# Nanobody substitutions at the interface with a CdiI immunity protein

The target was a CdiI immunity protein domain-containing protein from an unclassified Amycolatopsis.

Target sequence: MPMSRHFEDFLTAYCAAEEDLTDTAKILRQHPDSELAQRVRAEIDTVISDRLLTLDDARRLMSRTFRTPAEAAEWLAARRVEWFGP

Starting nanobody (VHH), numbered sequentially along the chain: QVQLQESGGGLVQAGGSLRLSCAASGRTSGIVEVAWFRQTPGKEREFVAAIFRIFGGTLYADSVKGRLTISRGNAKNTVSLQMNVLKPDDTAVYYCAARVLSGYRRSDYWGQGTQVTVSS

Modelled complex:
């Protein structure tokens, strides 16, 4: 099952290579009750576990390059910990 | 390209109300977030409130929660900030900002600001 369009838009809007991800982390950590944080948290585990962030999507949505789908999932897993904790 | 124009600022006594508007023009279909910030001289801009399109919902700074309400305006491509029970500390220039997706690119645009002055 592919990523939702809203999750794709979140990646482009808040996670692109030129973005300071410290700001994204601040929004999500400081506002855990926000709809944005709740919806990202609800989908991100599936995106990681099912390897839904493909190499093409990472390049297309975020201008990020990874060598393998596992590497992209690992990158996103690190972001999940940063945003929402272990 | 998106252009933002704030309006509705002015002078008001403490306890009063104002309604700010942010009108977007240009390529507005890609707007995914509109936010208000405020700035007093010598300080950094402070986040006030945001309205999101991606997942919906709103977000407020703790300092304005319960007094300010961000919503879609009546006119197309407008966002409003209803400001109630205003305090002298709310005196600032209020800026509207929009985050826009075009293709797979993100761009941020800012208005020129509108002055809000709250007298005691």
């Amino acid at each position: 099952m592919p990523m939702s369009r809203h999750f794709e838009d979140f990646l482009t809007a808040y996670c692109a290579a030129e973005e300071d991800l410290t700001d994204t982390a601040k929004i999500l950590r400081q506002h855990p009750d926000s709809e944005l944080a709740q919806r990202v948290r609800a989908e991100i585990d599936t995106v990681i576990s099912d390897r839904l962030l493909t190499l093409d999507d990472a390049r297309r949505l975020m201008s990020r390059t990874f060598r393998t789908p596992a590497e992209a999932a690992e990158w996103l897993a690190a972001r999940r910990v940063e945003w929402f904790g272990p | 390209q998106v252009q933002l124009q704030e309006s509705g600022g002015g002078l008001v006594q403490a306890g009063g109300s104002l309604r700010l508007s942010c009108a977007a023009s240009g390529r507005t279909s890609g707007i995914v977030e509109v936010a208000w910030f405020r700035q007093t001289p010598g300080k950094e801009r402070e986040f006030v409130a945001a309205i999101f399109r991606i997942f919906g919902g709103t977000l407020y700074a703790d300092s304005v929660k319960g007094r300010l309400t961000i919503s879609r305006g009546n006119a197309k491509n407008t966002v409003s900030l209803q400001m109630n029970v205003l305090k002298p500390d709310d005196t600032a220039v209020y800026y509207c900002a929009a985050r826009v997706l075009s293709g797979y690119r993100r761009s941020d645009y800012w208005g020129q600001g509108t002055q809000v002055t709250v007298s005691s």

All structures were generated by a model, and all effects on binding were predicted from them rather than measured.

## Arg99Lys

The first candidate changed Arg99 in the binder's CDR3 to lysine. The starting design could not be placed reliably on the target, so the arginine had no assignable contacts. The candidate was a far better predicted binder and became the reference. Lys99 rested against target Tyr14. Both side chains are positive, so lysine's slimmer tip may have fitted where the broad guanidinium group did not.

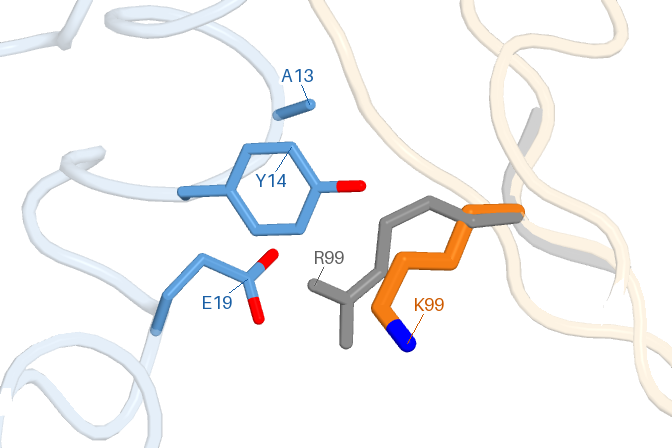
Arg99Lys with target Ala13, Tyr14 and Glu19, showing the old side chain in gray, the new one in orange and target residues in blue. Only one of the repeated predictions is pictured each time, with dashes for its possible hydrogen bonds; a bond that most other predictions lack is treated as absent in the text.

## Glu33Trp

Glu33 in CDR1, hydrogen-bonded to target Tyr14, was replaced by tryptophan. Predicted binding was much weaker than for the reference. No dependable pose emerged, perhaps because an indole cannot accept a hydrogen bond as a carboxylate does.

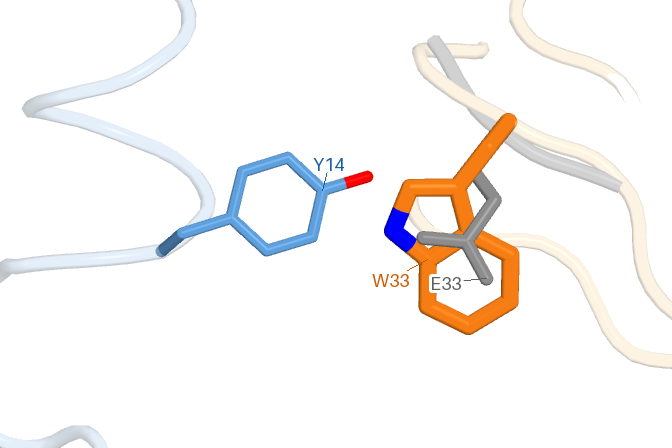
Glu33Trp overlaid on the reference pose, with target Tyr14.

## Arg53Pro

In CDR2, proline replaced Arg53, which only grazed target His6. The substitution was predicted to destabilize the complex greatly, and the binder's placement became uncertain. So marginal a contact does not explain the loss; the arginine may have supported the loop's conformation.

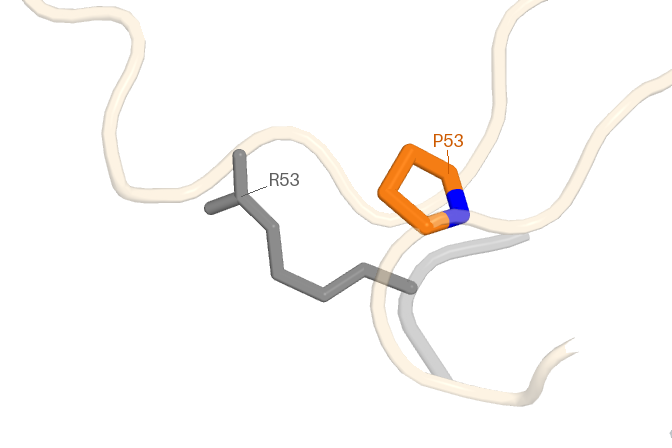
Arg53Pro, with no target residue near enough to be drawn.

## Leu59Phe

Leu59 in CDR2 lay against target His31 and was changed to phenylalanine. This candidate was far inferior by the score. It lacked a credible pose, suggesting that a rigid aromatic ring was hard to accommodate there.

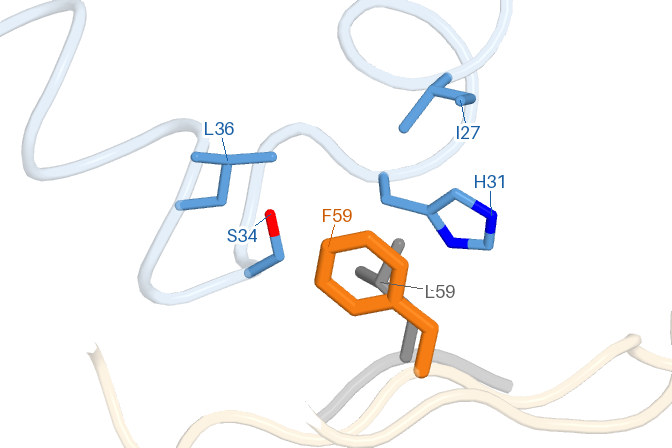
Leu59Phe with target Ile27, His31, Ser34 and Leu36.

## Val32Arg

Arginine was substituted for Val32, a CDR1 residue in marginal contact with target Ala13. The result was a much poorer predicted binder, with no well-defined position on the target. A long, charged side chain may have crowded a space suited to a small nonpolar one.

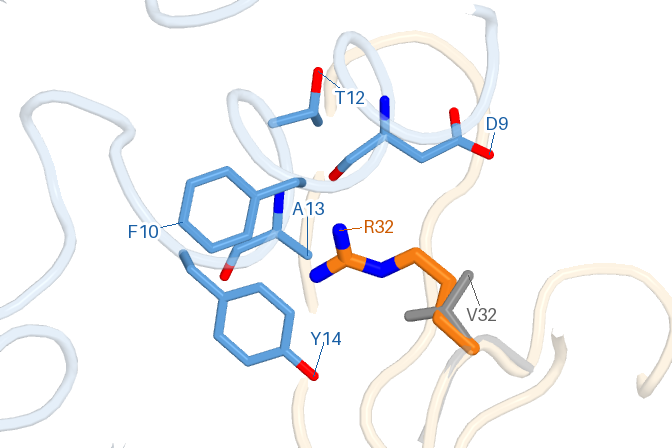
Val32Arg overlaid on the reference pose, with target Asp9, Phe10, Thr12, Ala13 and Tyr14.

## Glu33Ser

Serine took the place of Glu33, the CDR1 hydrogen-bond partner of target Tyr14. The candidate was predicted to bind far more weakly and could not be positioned reliably. Serine can form hydrogen bonds, but it is uncharged and was probably too short to reach the tyrosine.

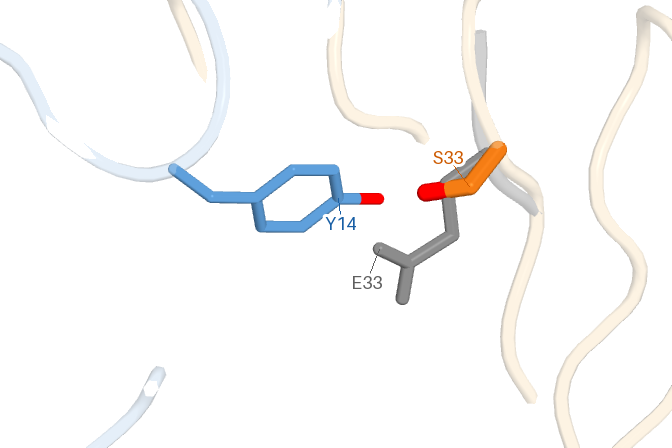
Glu33Ser overlaid on the reference pose, with target Tyr14.

## Arg53Thr

Arg53 in CDR2, at the fringe of target His6, was changed to threonine. By the score, this was greatly inferior to the reference, and the pose was unresolved. Proline's backbone constraint therefore could not account for both results at this position. Arginine itself seemed to matter, for reasons its contacts did not reveal.

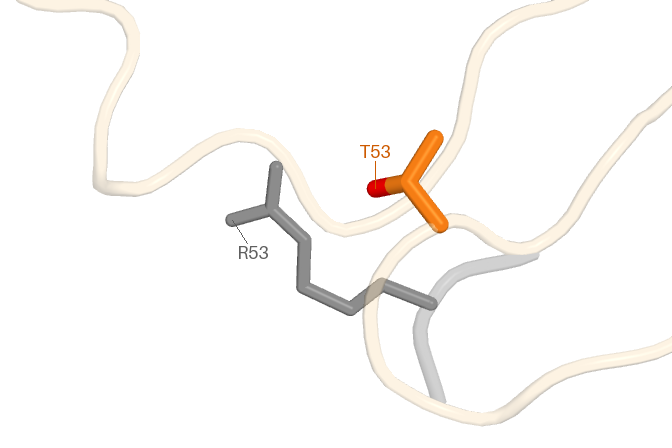
Arg53Thr overlaid on the reference pose, with no target residue within drawing range.

## Lys99Asn

Lys99, the CDR3 residue lying against target Tyr14, was exchanged for asparagine. A large destabilization of the complex was predicted, and no trustworthy pose remained. Together with the original arginine, this suggested that the site needed lysine's combination of reach, slenderness and perhaps charge.

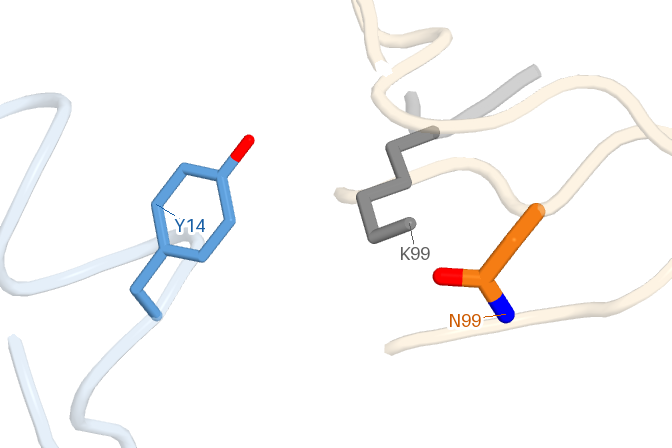
Lys99Asn with target Tyr14.

## Leu59Gln

Glutamine replaced Leu59 at its CDR2 contact with target His31. This made a far poorer predicted binder, whose placement was in doubt. Glutamine is close to leucine in size, so its polar amide was the likelier difficulty.

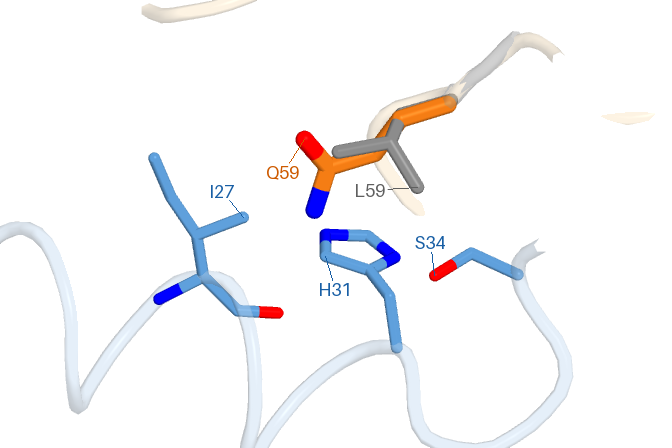
Leu59Gln overlaid on the reference pose, with target Ile27, His31 and Ser34.

## Ile54Tyr

Ile54 in CDR2 nestled against target Asp9, Phe10 and Tyr14, and was replaced by tyrosine. The candidate was predicted to bind much more weakly. It adopted no convincing pose, possibly because the larger ring could not fit beside the target's own aromatic residues.

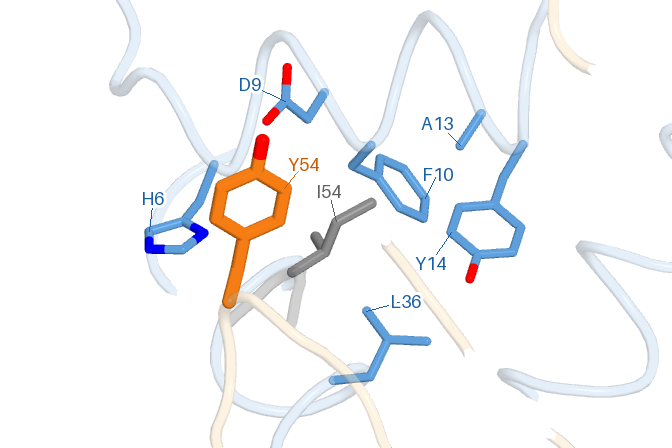
Ile54Tyr overlaid on the reference pose, with target His6, Asp9, Phe10, Ala13, Tyr14 and Leu36.

## Ile54Val

Valine shortened the same CDR2 side chain, which met target Asp9, Phe10 and Tyr14, by one carbon. The substitution was predicted to destabilize the complex severely, leaving the pose undetermined. With both a larger and a smaller residue disfavored, the site appeared closely matched to isoleucine.

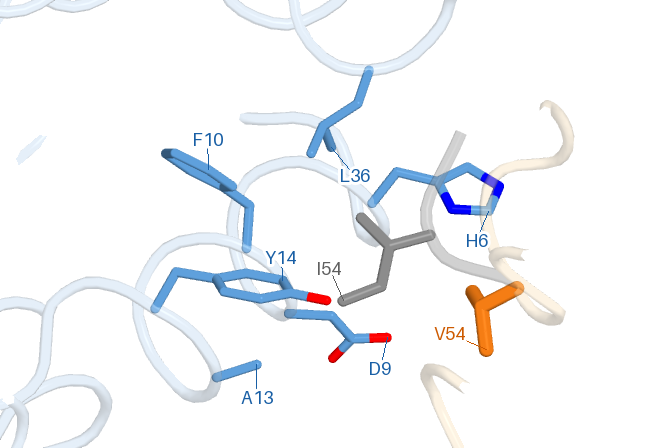
Ile54Val overlaid on the reference pose, with target His6, Asp9, Phe10, Ala13, Tyr14 and Leu36.

## Glu33Met

Methionine was introduced at CDR1 position 33, where glutamate hydrogen-bonded to target Tyr14. The candidate proved far inferior by the score and had no settled orientation. Methionine has similar reach but is a weak hydrogen-bond acceptor, so length alone was apparently insufficient.

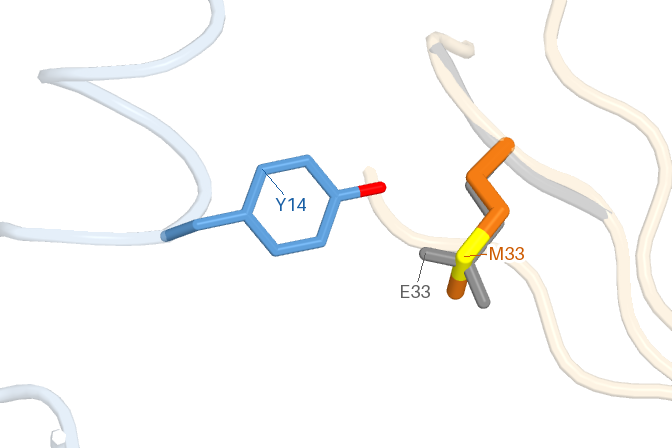
Glu33Met overlaid on the reference pose, with target Tyr14.

## Leu101Val

Leu101 in CDR3 covered target Asp9, Thr12 and Ala13, and was changed to valine. Binding was predicted to be much weaker, and the model found no reliable arrangement. Valine is shorter and branches nearer the backbone, so it probably could not span this stretch of target helix.

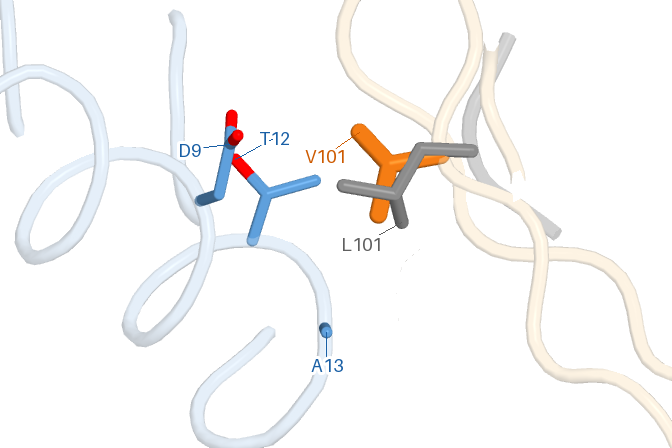
Leu101Val with target Asp9, Thr12 and Ala13.

## Glu33Tyr

Tyrosine replaced Glu33 in CDR1, opposite its hydrogen-bond partner, target Tyr14. The candidate was a much poorer predicted binder, without a dependable pose. Small, large, polar and nonpolar replacements had all fared alike, pointing to a need for the carboxylate.

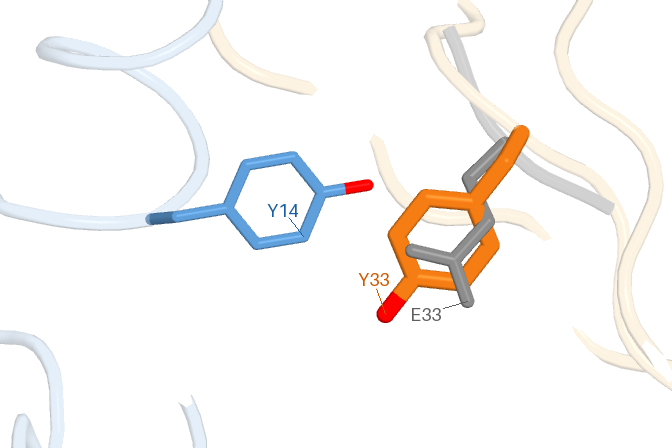
Glu33Tyr overlaid on the reference pose, with target Tyr14.

## Arg106Gly

Arg106 in CDR3 lay against target Ala13, hydrogen-bonded to its backbone and formed a salt bridge with target Glu19. Its replacement by glycine was predicted to destabilize the complex greatly. Gly106 merely brushed Glu19, while binder Lys99 gained contact with Ala13 and its own salt bridge to Glu19. These gains apparently did not make up for the arginine, which had engaged both backbone and side chain.

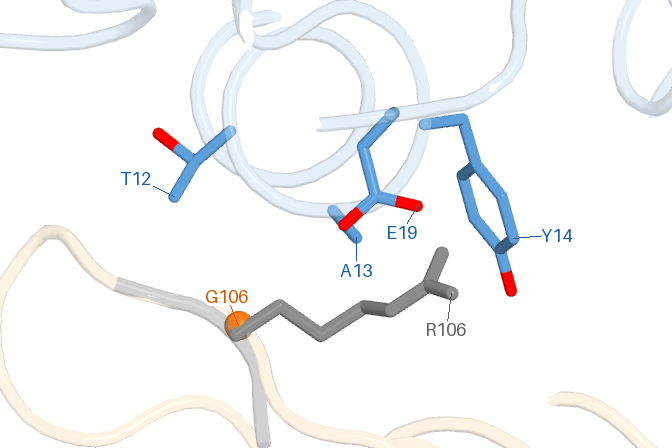
Arg106Gly with target Thr12, Ala13, Tyr14 and Glu19.

## Arg106Val

Valine was substituted for Arg106, the CDR3 link to target Glu19 and the Ala13 backbone. This candidate was far inferior by the score. Val106 touched both residues but made neither polar interaction. Binder Lys99 again reached Ala13 and paired with Glu19, but binder Asp108 also approached Glu19, bringing negative charges together. Repulsion may have contributed, although loss of the guanidinium group was the explanation shared with glycine.

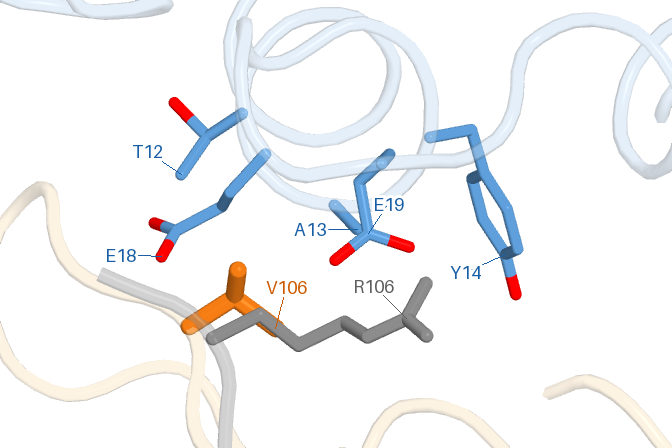
Arg106Val with target Thr12, Ala13, Tyr14, Glu18 and Glu19.

## Leu59Met

Leu59, the CDR2 residue against target His31, was changed to methionine. The candidate was predicted to bind more tightly and became the reference, retaining Lys99. Met59 kept the His31 contact and extended to target Ile27, Ser34 and Leu36. Its flexible, nonpolar chain probably followed this surface without the rigid bulk of phenylalanine or the polarity of glutamine.

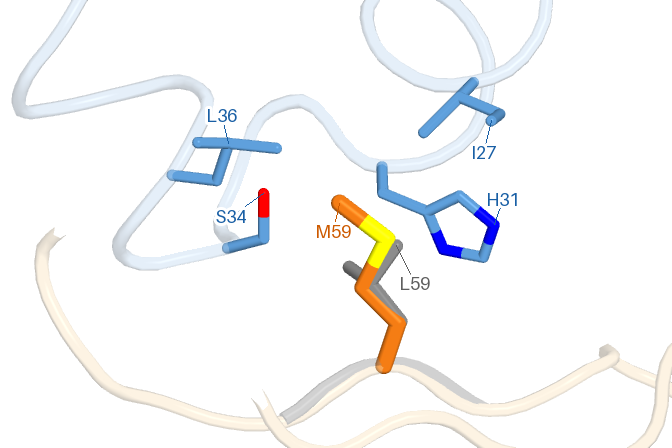
Leu59Met with target Ile27, His31, Ser34 and Leu36.

## Tyr104Ile

Tyr104 in CDR3, which leaned on target Arg60 and Leu61, was replaced by isoleucine. The candidate was a far poorer predicted binder than the new reference. Ile104 retained only Arg60. Binder Lys99 gained contact with target Ala13, but binder Ile54 lost target Tyr14, and binder Arg106 lost its hydrogen bond to the Ala13 backbone. The broad ring may thus have helped to seat the wider interface.

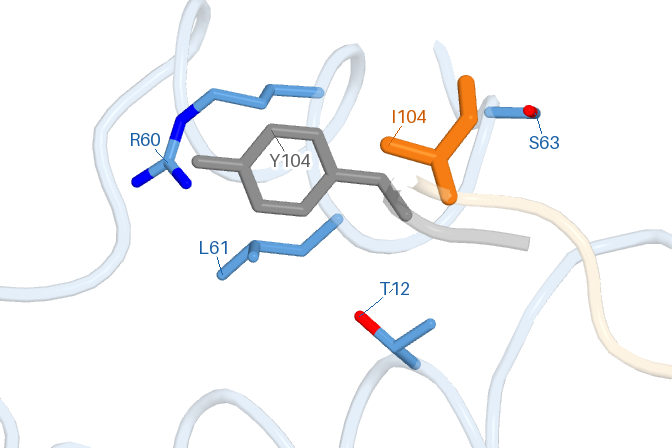
Tyr104Ile with target Thr12, Arg60, Leu61 and Ser63.

## The best design and the target's preferences

The best design combined Arg99Lys and Leu59Met. It was a far better predicted binder than the starting nanobody, and its interface was modelled with confidence.

Final sequence: QVQLQESGGGLVQAGGSLRLSCAASGRTSGIVEVAWFRQTPGKEREFVAAIFRIFGGTMYADSVKGRLTISRGNAKNTVSLQMNVLKPDDTAVYYCAAKVLSGYRRSDYWGQGTQVTVSS

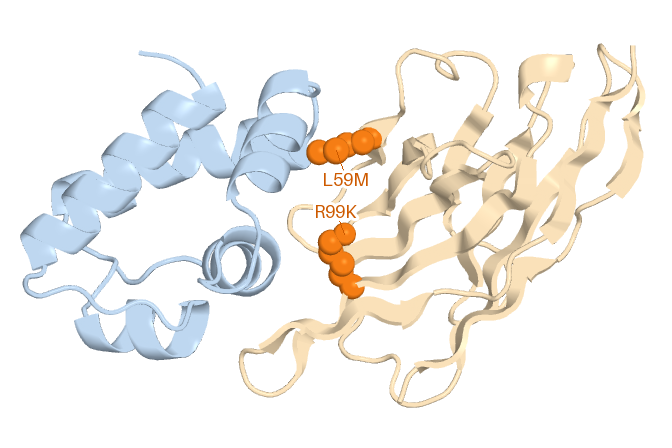
The whole final complex, with the target in pale blue, the binder in pale orange and side chains differing from the start as orange spheres.

The predictions favored a close fit around the target helix running from His6 to Tyr14. On the binder, this meant a carboxylate at position 33 to hydrogen-bond with target Tyr14, lysine at 99 against the same residue, and the particular aliphatic shapes of Ile54 and Leu101. Binder Arg106 was preferred for linking the target's Ala13 backbone and Glu19. Flexible, nonpolar Met59 suited the patch around target His31, and aromatic Tyr104 suited target Arg60 and Leu61.

Other binder contacts were never varied, so their requirements remained unknown. Phe52 met target Leu36, and Arg105 hydrogen-bonded to target Ser63. Phe55 made a backbone hydrogen bond to target His6 and lay among His6, Phe7, Leu36, Arg39 and Val40.

The predictions argued against removing the charged groups of binder Glu33 or Arg106, resizing Ile54, shortening Leu101, losing the Tyr104 ring, or placing phenylalanine or glutamine at 59. They also favored keeping Val32 and Arg53, even though these binder residues made little contact with the target.